# Side-chain swaps in a minibinder against an ABC transporter substrate-binding protein

The target, from Corynebacterium belfantii (possibly one domain of the protein): MRDDLKTRGEKVPAEQRPSAYVGGFLSKGHTGSRGTHGAYPPLAAIGANNVAAPAGNKAVTVDIEDLVNWNPDVVFLTASNMNMIRDDVAARPQLYDEVAAFHNGKLYSQLPYNFYGANSEIAIADAYYAGTVLAPEAFSDIDPVKKFDEITELFLGKKLYADFEAAGLTFGKVEL

The starting minibinder, 65 residues long: SDEEIDRVIERLRRAFEYYDGDALQFLKNILKNYKKLSKNSPPDQKIRVRVFLENYPEFARLILQ

A model of the two together, with the target as the first chain:
């Protein structure tokens, strides 16, 4: 199925792929939305244009000026750290407004990913959701909630989206 | 103990036939999360571990005694 993700991602010509950023990871302290990773597996799985990719396979904390200069078209934010993300944005509202994705509300969630020991089933589901956002035609037959339930039932034995949703962990647009 | 682990790995390989994955690495992740589990653990990890142990009783027996 990772071949399926790759094949769908390749349907979008490279020059038409929107730039993407994933933020909100707790790398080396509190970073709010500025904690990111150059090889974030859900984005890598679909061949997304991850703006942090030049940093390589490592967690990084970026300056807000880097984020403004990168100016990603779409921003993904981890659902598990939303309070810290909101605090960071609220502290620097004018700078974040210069980032097109924040200004235009192109902010979407990701369910928690564990860089150590990888929660593969969640990462696969996150990749499908990211695909529906970044390449809607190539992922037009994908319902992210149904896909998450299919994956969690297969790996863990139960459809878990309702349980995740009850805990505040959902796919969707993020309102800051 | 070794026979029980082999049975769990075989069940996971069948599940992984649909999605590429590493069954041993997946079990290591579950075990690590179980060992760190507390009241204050992230809810996604609590849900994952609880449900996995309910559906893989062989693994649960090895971990719980």
């Amino acid at each position: 199925m990772r071949d399926d993700l790759k094949t769908r991602g390749e349907k979008v010509p490279a020059e038409q792929r929107p730039s993407a950023y994933v933020g909100g990871f707790l790398s080396k302290g509190h970073t709010g939305s500025r904690g990111t990773h150059g090889a974030y597996p859900p984005l890598a799985a679909i061949g997304a244009n991850n703006v942090a990719a030049p940093a390589g396979n490592k967690a990084v904390t970026v300056d807000i000026e880097d984020l403004v200069n990168w100016n990603p078209d779409v921003v993904f934010l981890t659902a598990s750290n939303m309070n810290m993300i909101r605090d960071d944005v609220a502290a620097r509202p004018q700078l974040y407004d210069e980032v097109a994705a924040f200004h235009n509300g192109k902010l979407y969630s990701q369910l928690p990913y564990n860089f150590y020991g990888a929660n593969s089933e969640i990462a696969i589901a996150d990749a499908y959701y990211a695909g529906t956002v970044l390449a809607p035609e190539a992922f037009s037959d994908i319902d992210p909630v149904k896909k998450f339930d299919e994956i969690t039932e297969l790996f863990l034995g139960k459809k878990l989206y309702a349980d995740f949703e009850a805990a505040g962990l959902t796919f969707g647009k993020v309102e800051l | 103990s070794d026979e029980e682990i082999d049975r769990v790995i075989e069940r996971l390989r069948r599940a992984f036939e649909y999605y590429d994955g590493d069954a041993l690495q997946f079990l290591k992740n579950i075990l690590k999360n179980y060992k760190k589990l507390s009241k204050n653990s992230p809810p996604d990890q609590k849900i994952r571990v609880r449900v996995f142990l309910e559906n893989y009783p062989e693994f649960a027996r090895l971990i719980l005694q």

The site is largely helical. The target presents a hydrophobic run, L154, F155 and L156, along with I124, I151, L160 and F164, the acidic E121 and several loop residues. The binder meets it with three helices. Below, M1, R2 and all residues numbered above 100 belong to the target, and the rest to the binder.

Every structure here, and every call on whether a swap helps or hurts binding, comes from computation rather than experiment. Each variant is built on and compared with the baseline, meaning the best design so far.

## Helix 3 and the end of helix 1

Introducing N55→L into the binder lowers its predicted affinity. Leucine rests against target G157 just as asparagine does, while binder V51 loses its contact with L156. A glycine offers mostly backbone, so there may be little for a greasier side chain to gain here. The starting design remains the baseline.

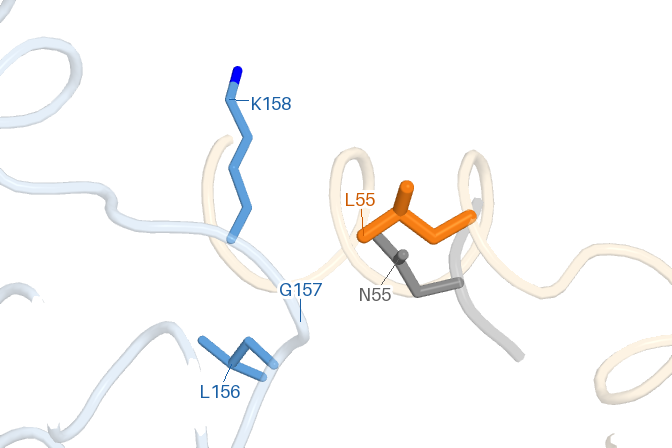
N55→L beside target L156, G157 and K158, with the old side chain in gray, the new one in orange and target residues in blue. Dashes in these pictures mark polar contacts in a single prediction; a bond that most other predictions lack is treated as absent in the text.

The complex with the F16→I/R48→N/N55→K variant is predicted to bind far less tightly than the baseline. In the baseline, F16 sits on target F155, N55 meets G157, and R48 forms a salt bridge with E121 while lying against N119 and L156. The variant cannot be placed reliably on the target. Losing the salt bridge is a plausible cause, though any of the three swaps could contribute.

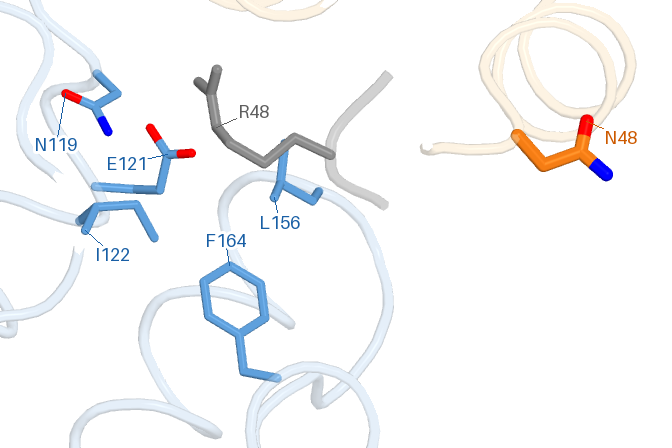
R48→N laid onto the baseline pose, near target N119, E121 and L156.

Following Y18→Q, the complex shows essentially unchanged binding in the model. Tyrosine lies against target M1 and L154, whereas glutamine trades those contacts for a backbone-to-backbone hydrogen bond with M1. The ring therefore looks dispensable, but with no gain the swap is not kept.

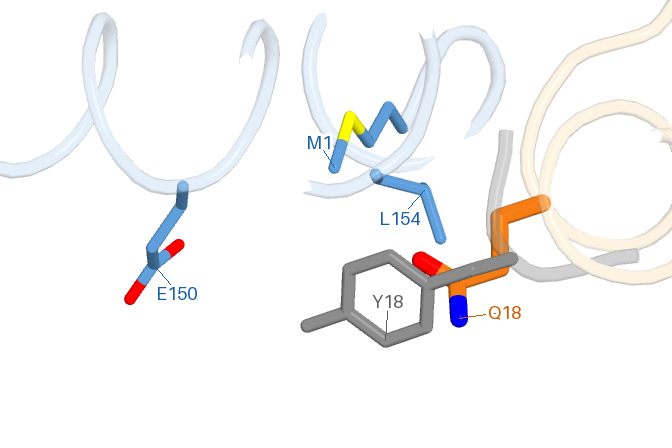
Y18→Q with target M1, E150 and L154.

Against the target, the A15→G/Y19→L variant is expected to perform worse than the baseline. Y19 reaches across target M1, I124, I151, L154 and F155, and leucine holds none of these steadily. Removing the methyl group of A15 also leaves that position only grazing L154. Both swaps strip hydrophobic contact from the same patch, and their effects cannot be separated.

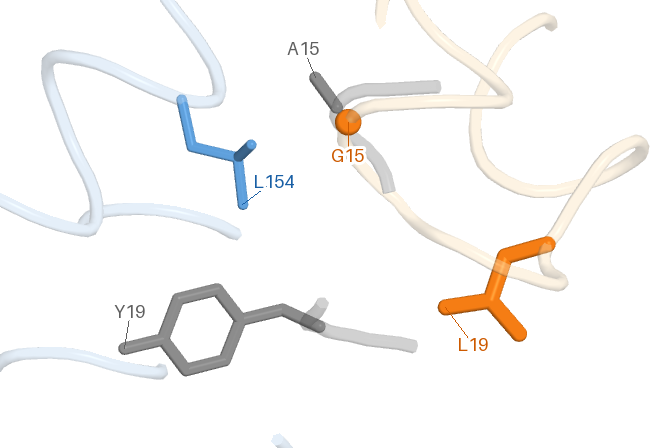
A15→G and Y19→L near target L154, with the old binder laid onto the new pose.

For R48→E, the predicted binding outlook is strongly negative. Arginine pairs its positive tip with target E121 and also lies against L156, but with glutamate no dependable binding mode emerges. This swap isolates position 48, and the likely explanation is that attraction to E121 turns into repulsion, with a shorter side chain also offering less packing.

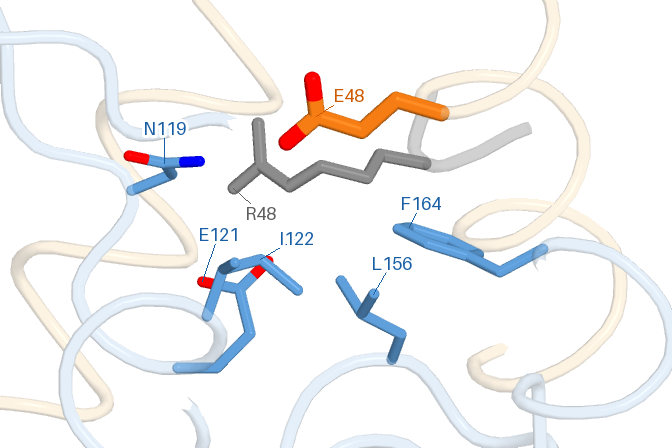
R48→E laid onto the baseline pose, with target N119, E121 and L156.

## Helix 2 and the loops

Introducing F26→H lowers the binder's computed affinity. Phenylalanine nestles against target E121, F155 and L156, and the histidine variant has no trustworthy placement. Histidine is also a flat ring, but it is smaller and more polar, which probably suits the two hydrophobic neighbours poorly.

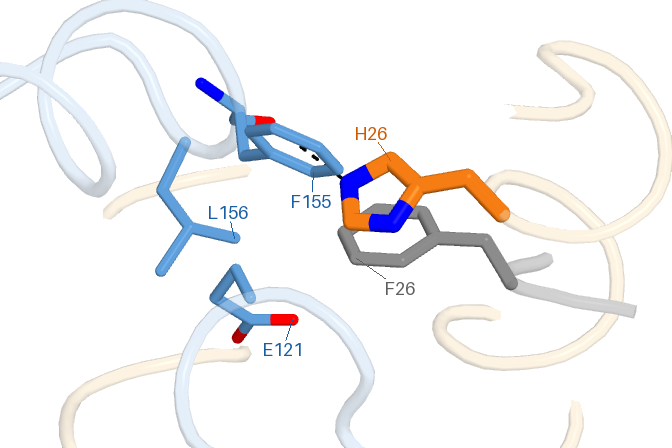
F26→H with target E121, F155 and L156.

The F16→L/N29→D/I47→L variant is modelled as binding much less tightly than the baseline. Originally F16 touches target F155, N29 hydrogen-bonds to the backbone of G117, and I47 fits against L160, D163 and F164. The swaps look conservative, yet together they remove a ring, add a negative charge and move a side-chain branch. The resulting complex is too uncertain to show which matters most.

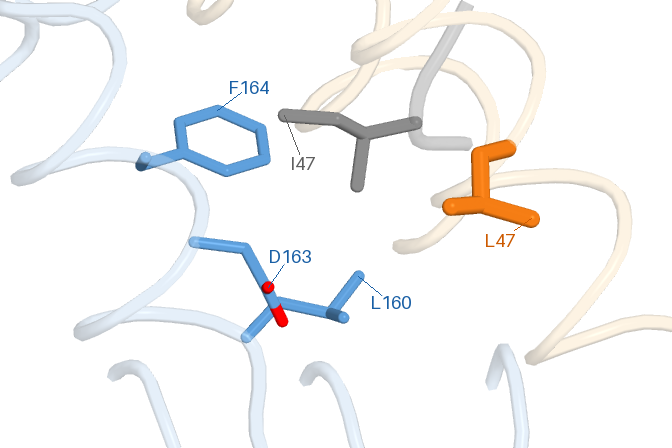
I47→L laid onto the baseline pose, against target L160, D163 and F164.

Following Y18→E/Y56→W, predicted binding is severely impaired. In the baseline Y18 covers target M1 and L154, while Y56, in the loop after helix 3, just brushes F155. No reliable arrangement is found for the variant. Since glutamine is tolerated at 18, losing that ring is unlikely to be the whole story, which leaves the new charge and the bulkier residue at 56 as suspects.

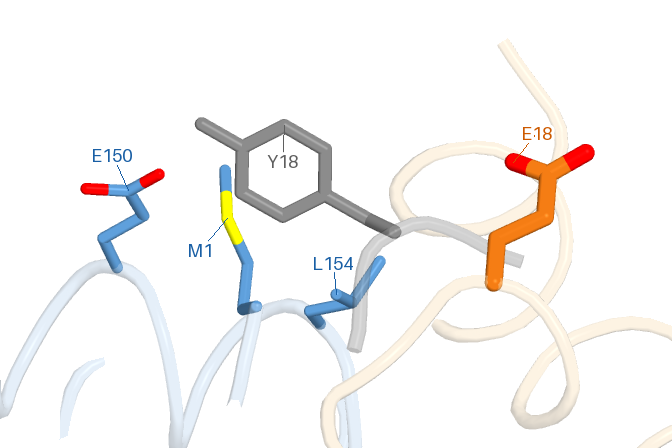
Y18→E laid onto the baseline pose, near target M1, E150 and L154.

Against the target, the G21→V variant is predicted to perform better than the baseline. Glycine, in the loop between helices 1 and 2, makes no lasting contact, whereas valine reaches target S120 and F155. A small hydrophobic side chain apparently fills unused space beside the F155 ring. This variant becomes the baseline.

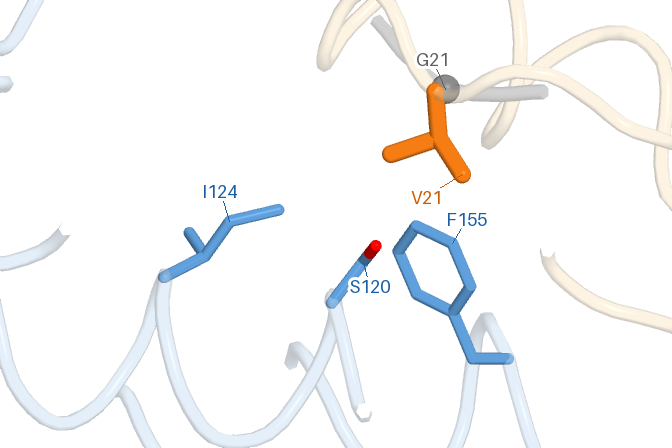
G21→V with target S120, I124 and F155.

For L12→E/N29→L/R48→E, the computed outlook is far worse than the baseline's. Beforehand, L12 leans on target F155, N29 contacts G117 and A118, and R48 pairs with E121. Afterwards the binder's position is unresolved. R48→E is already very costly alone in the starting design, and putting a carboxylate by F155 or removing the hydrogen bond from N29 to G117 may add to the damage.

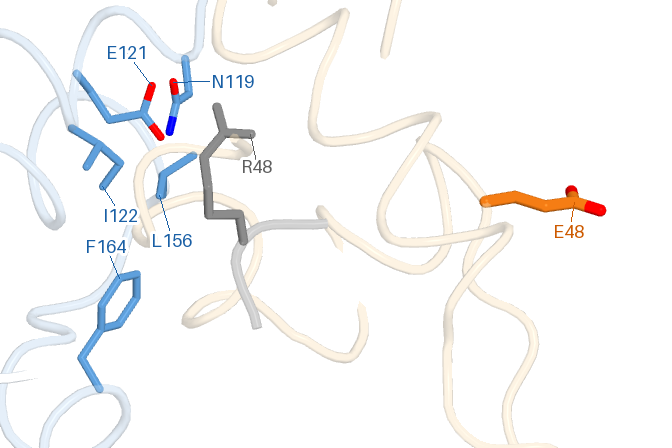
R48→E from this variant laid onto the baseline pose, near target E121, L156 and F164.

Introducing F26→W/Q45→V raises the predicted affinity. In this baseline F26 contacts only target F155, while tryptophan spans E121, F155 and L156 and hydrogen-bonds to E121. An indole suits that mixed surface, with a broad hydrophobic face and an NH to donate. On helix 3, position 45 goes from skimming N114 to having no stable partner, and contacts from D44 to L169 and from F52 to L156 drop out. Tryptophan is the more obvious explanation, but neither swap is tested alone. Both go into the baseline.

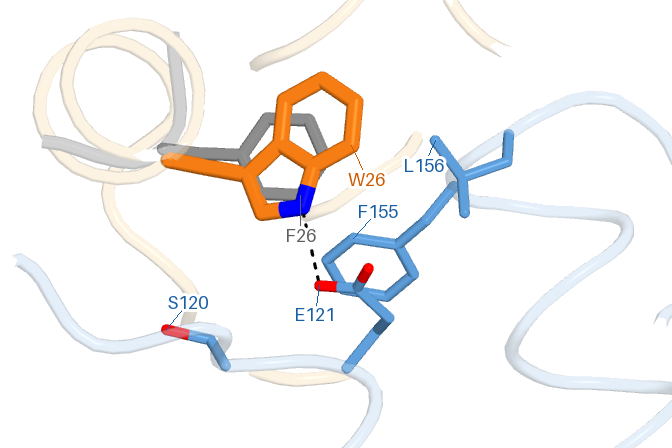
F26→W with target S120, E121, F155 and L156.

## The face of helix 1 and the interface rim

The complex with the F16→A/N33→Q/D44→A variant is expected to bind less tightly than the baseline. A16 hardly reaches target F155, and A44 keeps the contact with F164 but gives up P112. On helix 2, N33 only grazes N114, whereas Q33 lies against Y116 and hydrogen-bonds to N119 and the F115 backbone. Elsewhere, binder K36 picks up Y116 and P43 loses A167. The new contacts apparently fail to make up for trimming two side chains.

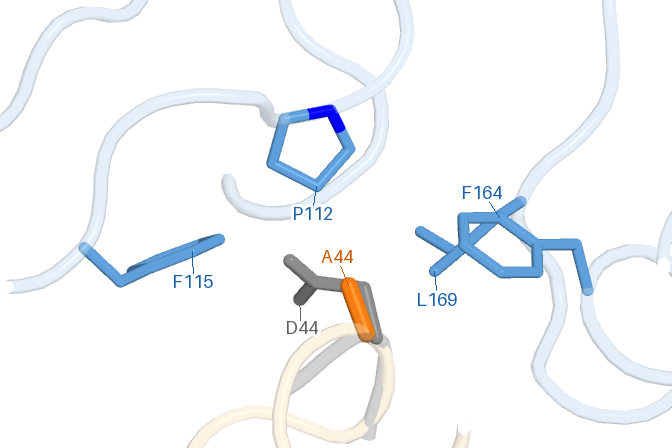
D44→A with target P112, F115, F164 and L169.

Following F16→G/Y18→N/R48→H, modelled binding is greatly impaired. The baseline has F16 on target F155, the Y18 backbone bonded to M1 and R48 paired with E121, while the variant has no credible docked structure. Glycine removes the ring and tends to loosen a helix, and histidine is shorter than arginine and mostly uncharged, so there is more than one likely cause.

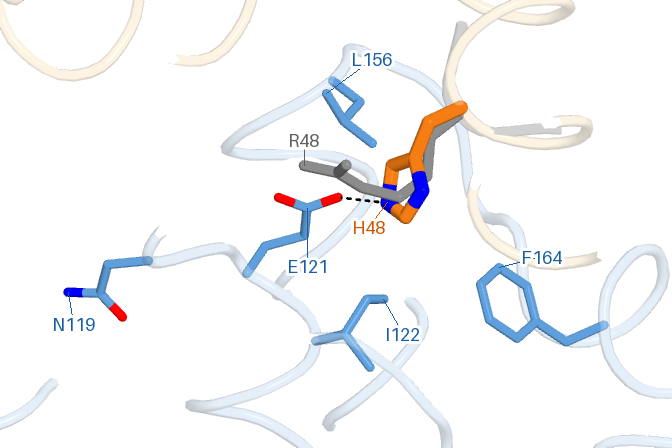
R48→H with target N119, E121 and L156.

Against the target, the A15→S/F16→N/Y18→L variant is predicted to perform far worse than the baseline. The contacts do little to explain so large a drop. S15 engages target L154 more than alanine does, N16 still meets F155, and L18 keeps the backbone bond to M1, although binder Y56 loses its hydrogen bond to the F155 backbone. One possibility is that burying polar groups against hydrophobic residues is costly even when they fit.

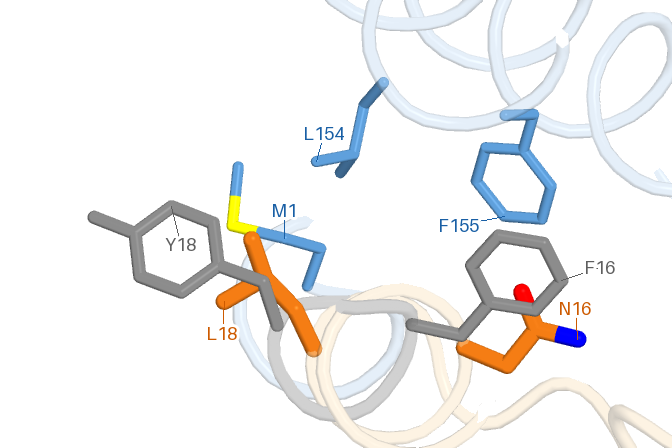
F16→N and Y18→L with target M1, L154 and F155.

For Y18→K/N33→Q/V51→A, the predicted binding outlook is positive. K18 keeps the backbone hydrogen bond with target M1 and adds packing against it. Q33 only skims N114, as asparagine does, so its richer contacts in the earlier variant do not recur. A51 retains L160 but gives up valine's contacts with L156 and K158, and packing of W26 on E121 and of N29 on G117 is also lost. These changes do not readily explain the gain, and no single swap can claim it. All three join the baseline.

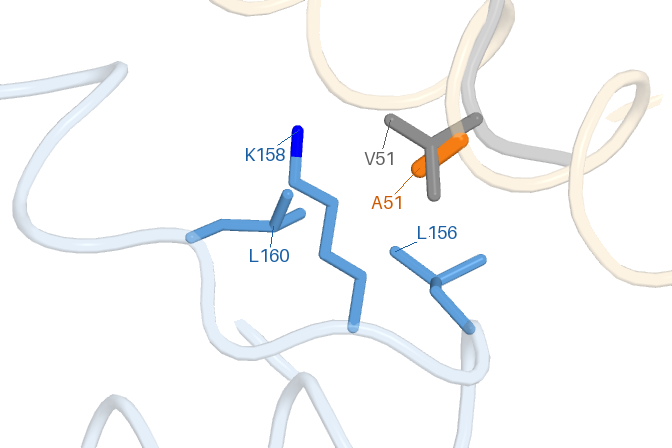
V51→A with target L156, K158 and L160.

Introducing K18→M/V21→K/Q25→N sharply lowers the computed affinity. M18 loses the backbone bond and only brushes target M1, R2 and L154. K21 gives up valine's contact with F155 and scarcely reaches S120, and position 25 loses its faint touch on N119. W26 regains packing on E121. Given the benefit of valine at 21, a charged residue there is a reasonable suspect, though it is not isolated.

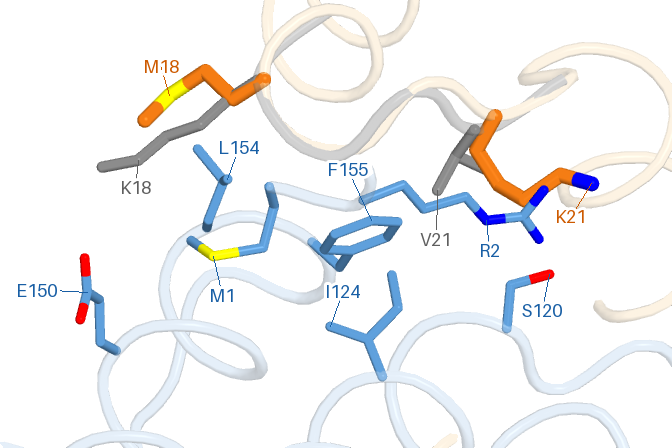
K18→M and V21→K with target M1, R2, S120, L154 and F155.

The K18→G/D44→K variant is predicted to bind far less tightly than the baseline. K18 holds target M1 and D44 sits against P112 and F164, but the variant cannot be positioned with confidence. Glycine may fray the end of helix 1, and lysine puts a longer, oppositely charged side chain near the start of helix 3. Neither swap is kept.

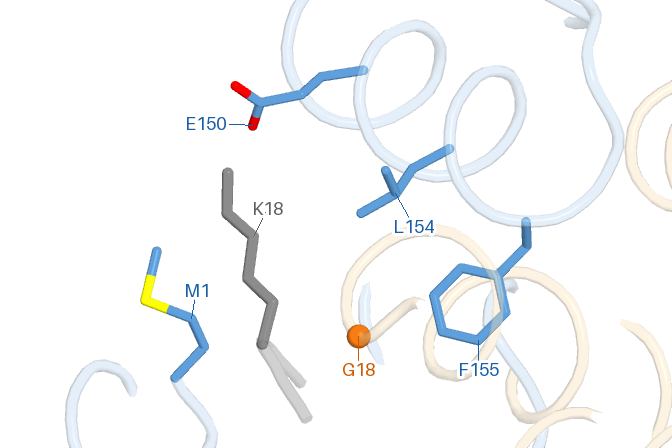
K18→G laid onto the baseline pose, near target M1, E150, L154 and F155.

## The interface as a whole

The best design carries Y18→K/G21→V/F26→W/N33→Q/Q45→V/V51→A. It is predicted to bind far better than the start, and its interface is modelled with confidence.

Its sequence: SDEEIDRVIERLRRAFEKYDVDALQWLKNILKQYKKLSKNSPPDVKIRVRAFLENYPEFARLILQ

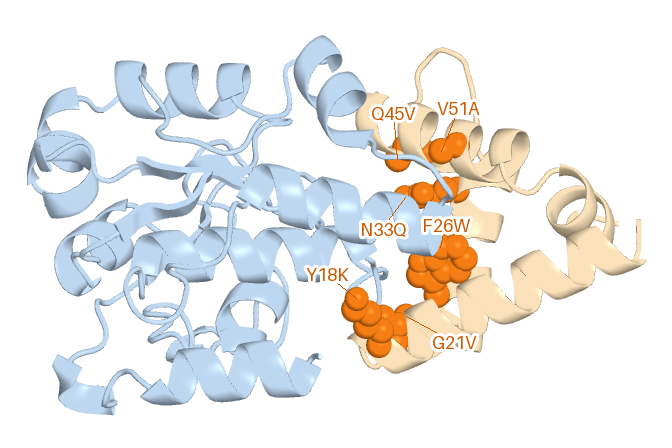
The final complex, with the target in pale blue, the binder in pale orange and side chains that differ from the start as orange spheres.

The predictions favor a binder that surrounds target L154, F155 and L156 with hydrophobic side chains. Binder L12, A15, F16, Y19, V21, W26 and Y56 all converge on F155, while I47, A51 and F52 extend the cover over L156, L160 and F164. Valine at 21 is the one gain shown by a single swap. Every variant that replaces F16 fares worse, though always alongside other swaps.

They also favor specific partners for target E121, namely arginine at 48 for the salt bridge and a large aromatic hydrogen-bond donor at 26. Asparagine suits position 55, where it bonds to the L156 backbone in the final model. Position 18 accepts tyrosine, glutamine or lysine, and alanine appears sufficient at 51.

The clearest things to avoid are glutamate at 48, histidine at 26 and leucine at 55. Less directly, the combined swaps argue against shrinking Y19, replacing D44, putting glycine into helix 1, or presenting polar or charged side chains to the hydrophobic patch from positions 12, 15, 16 and 21.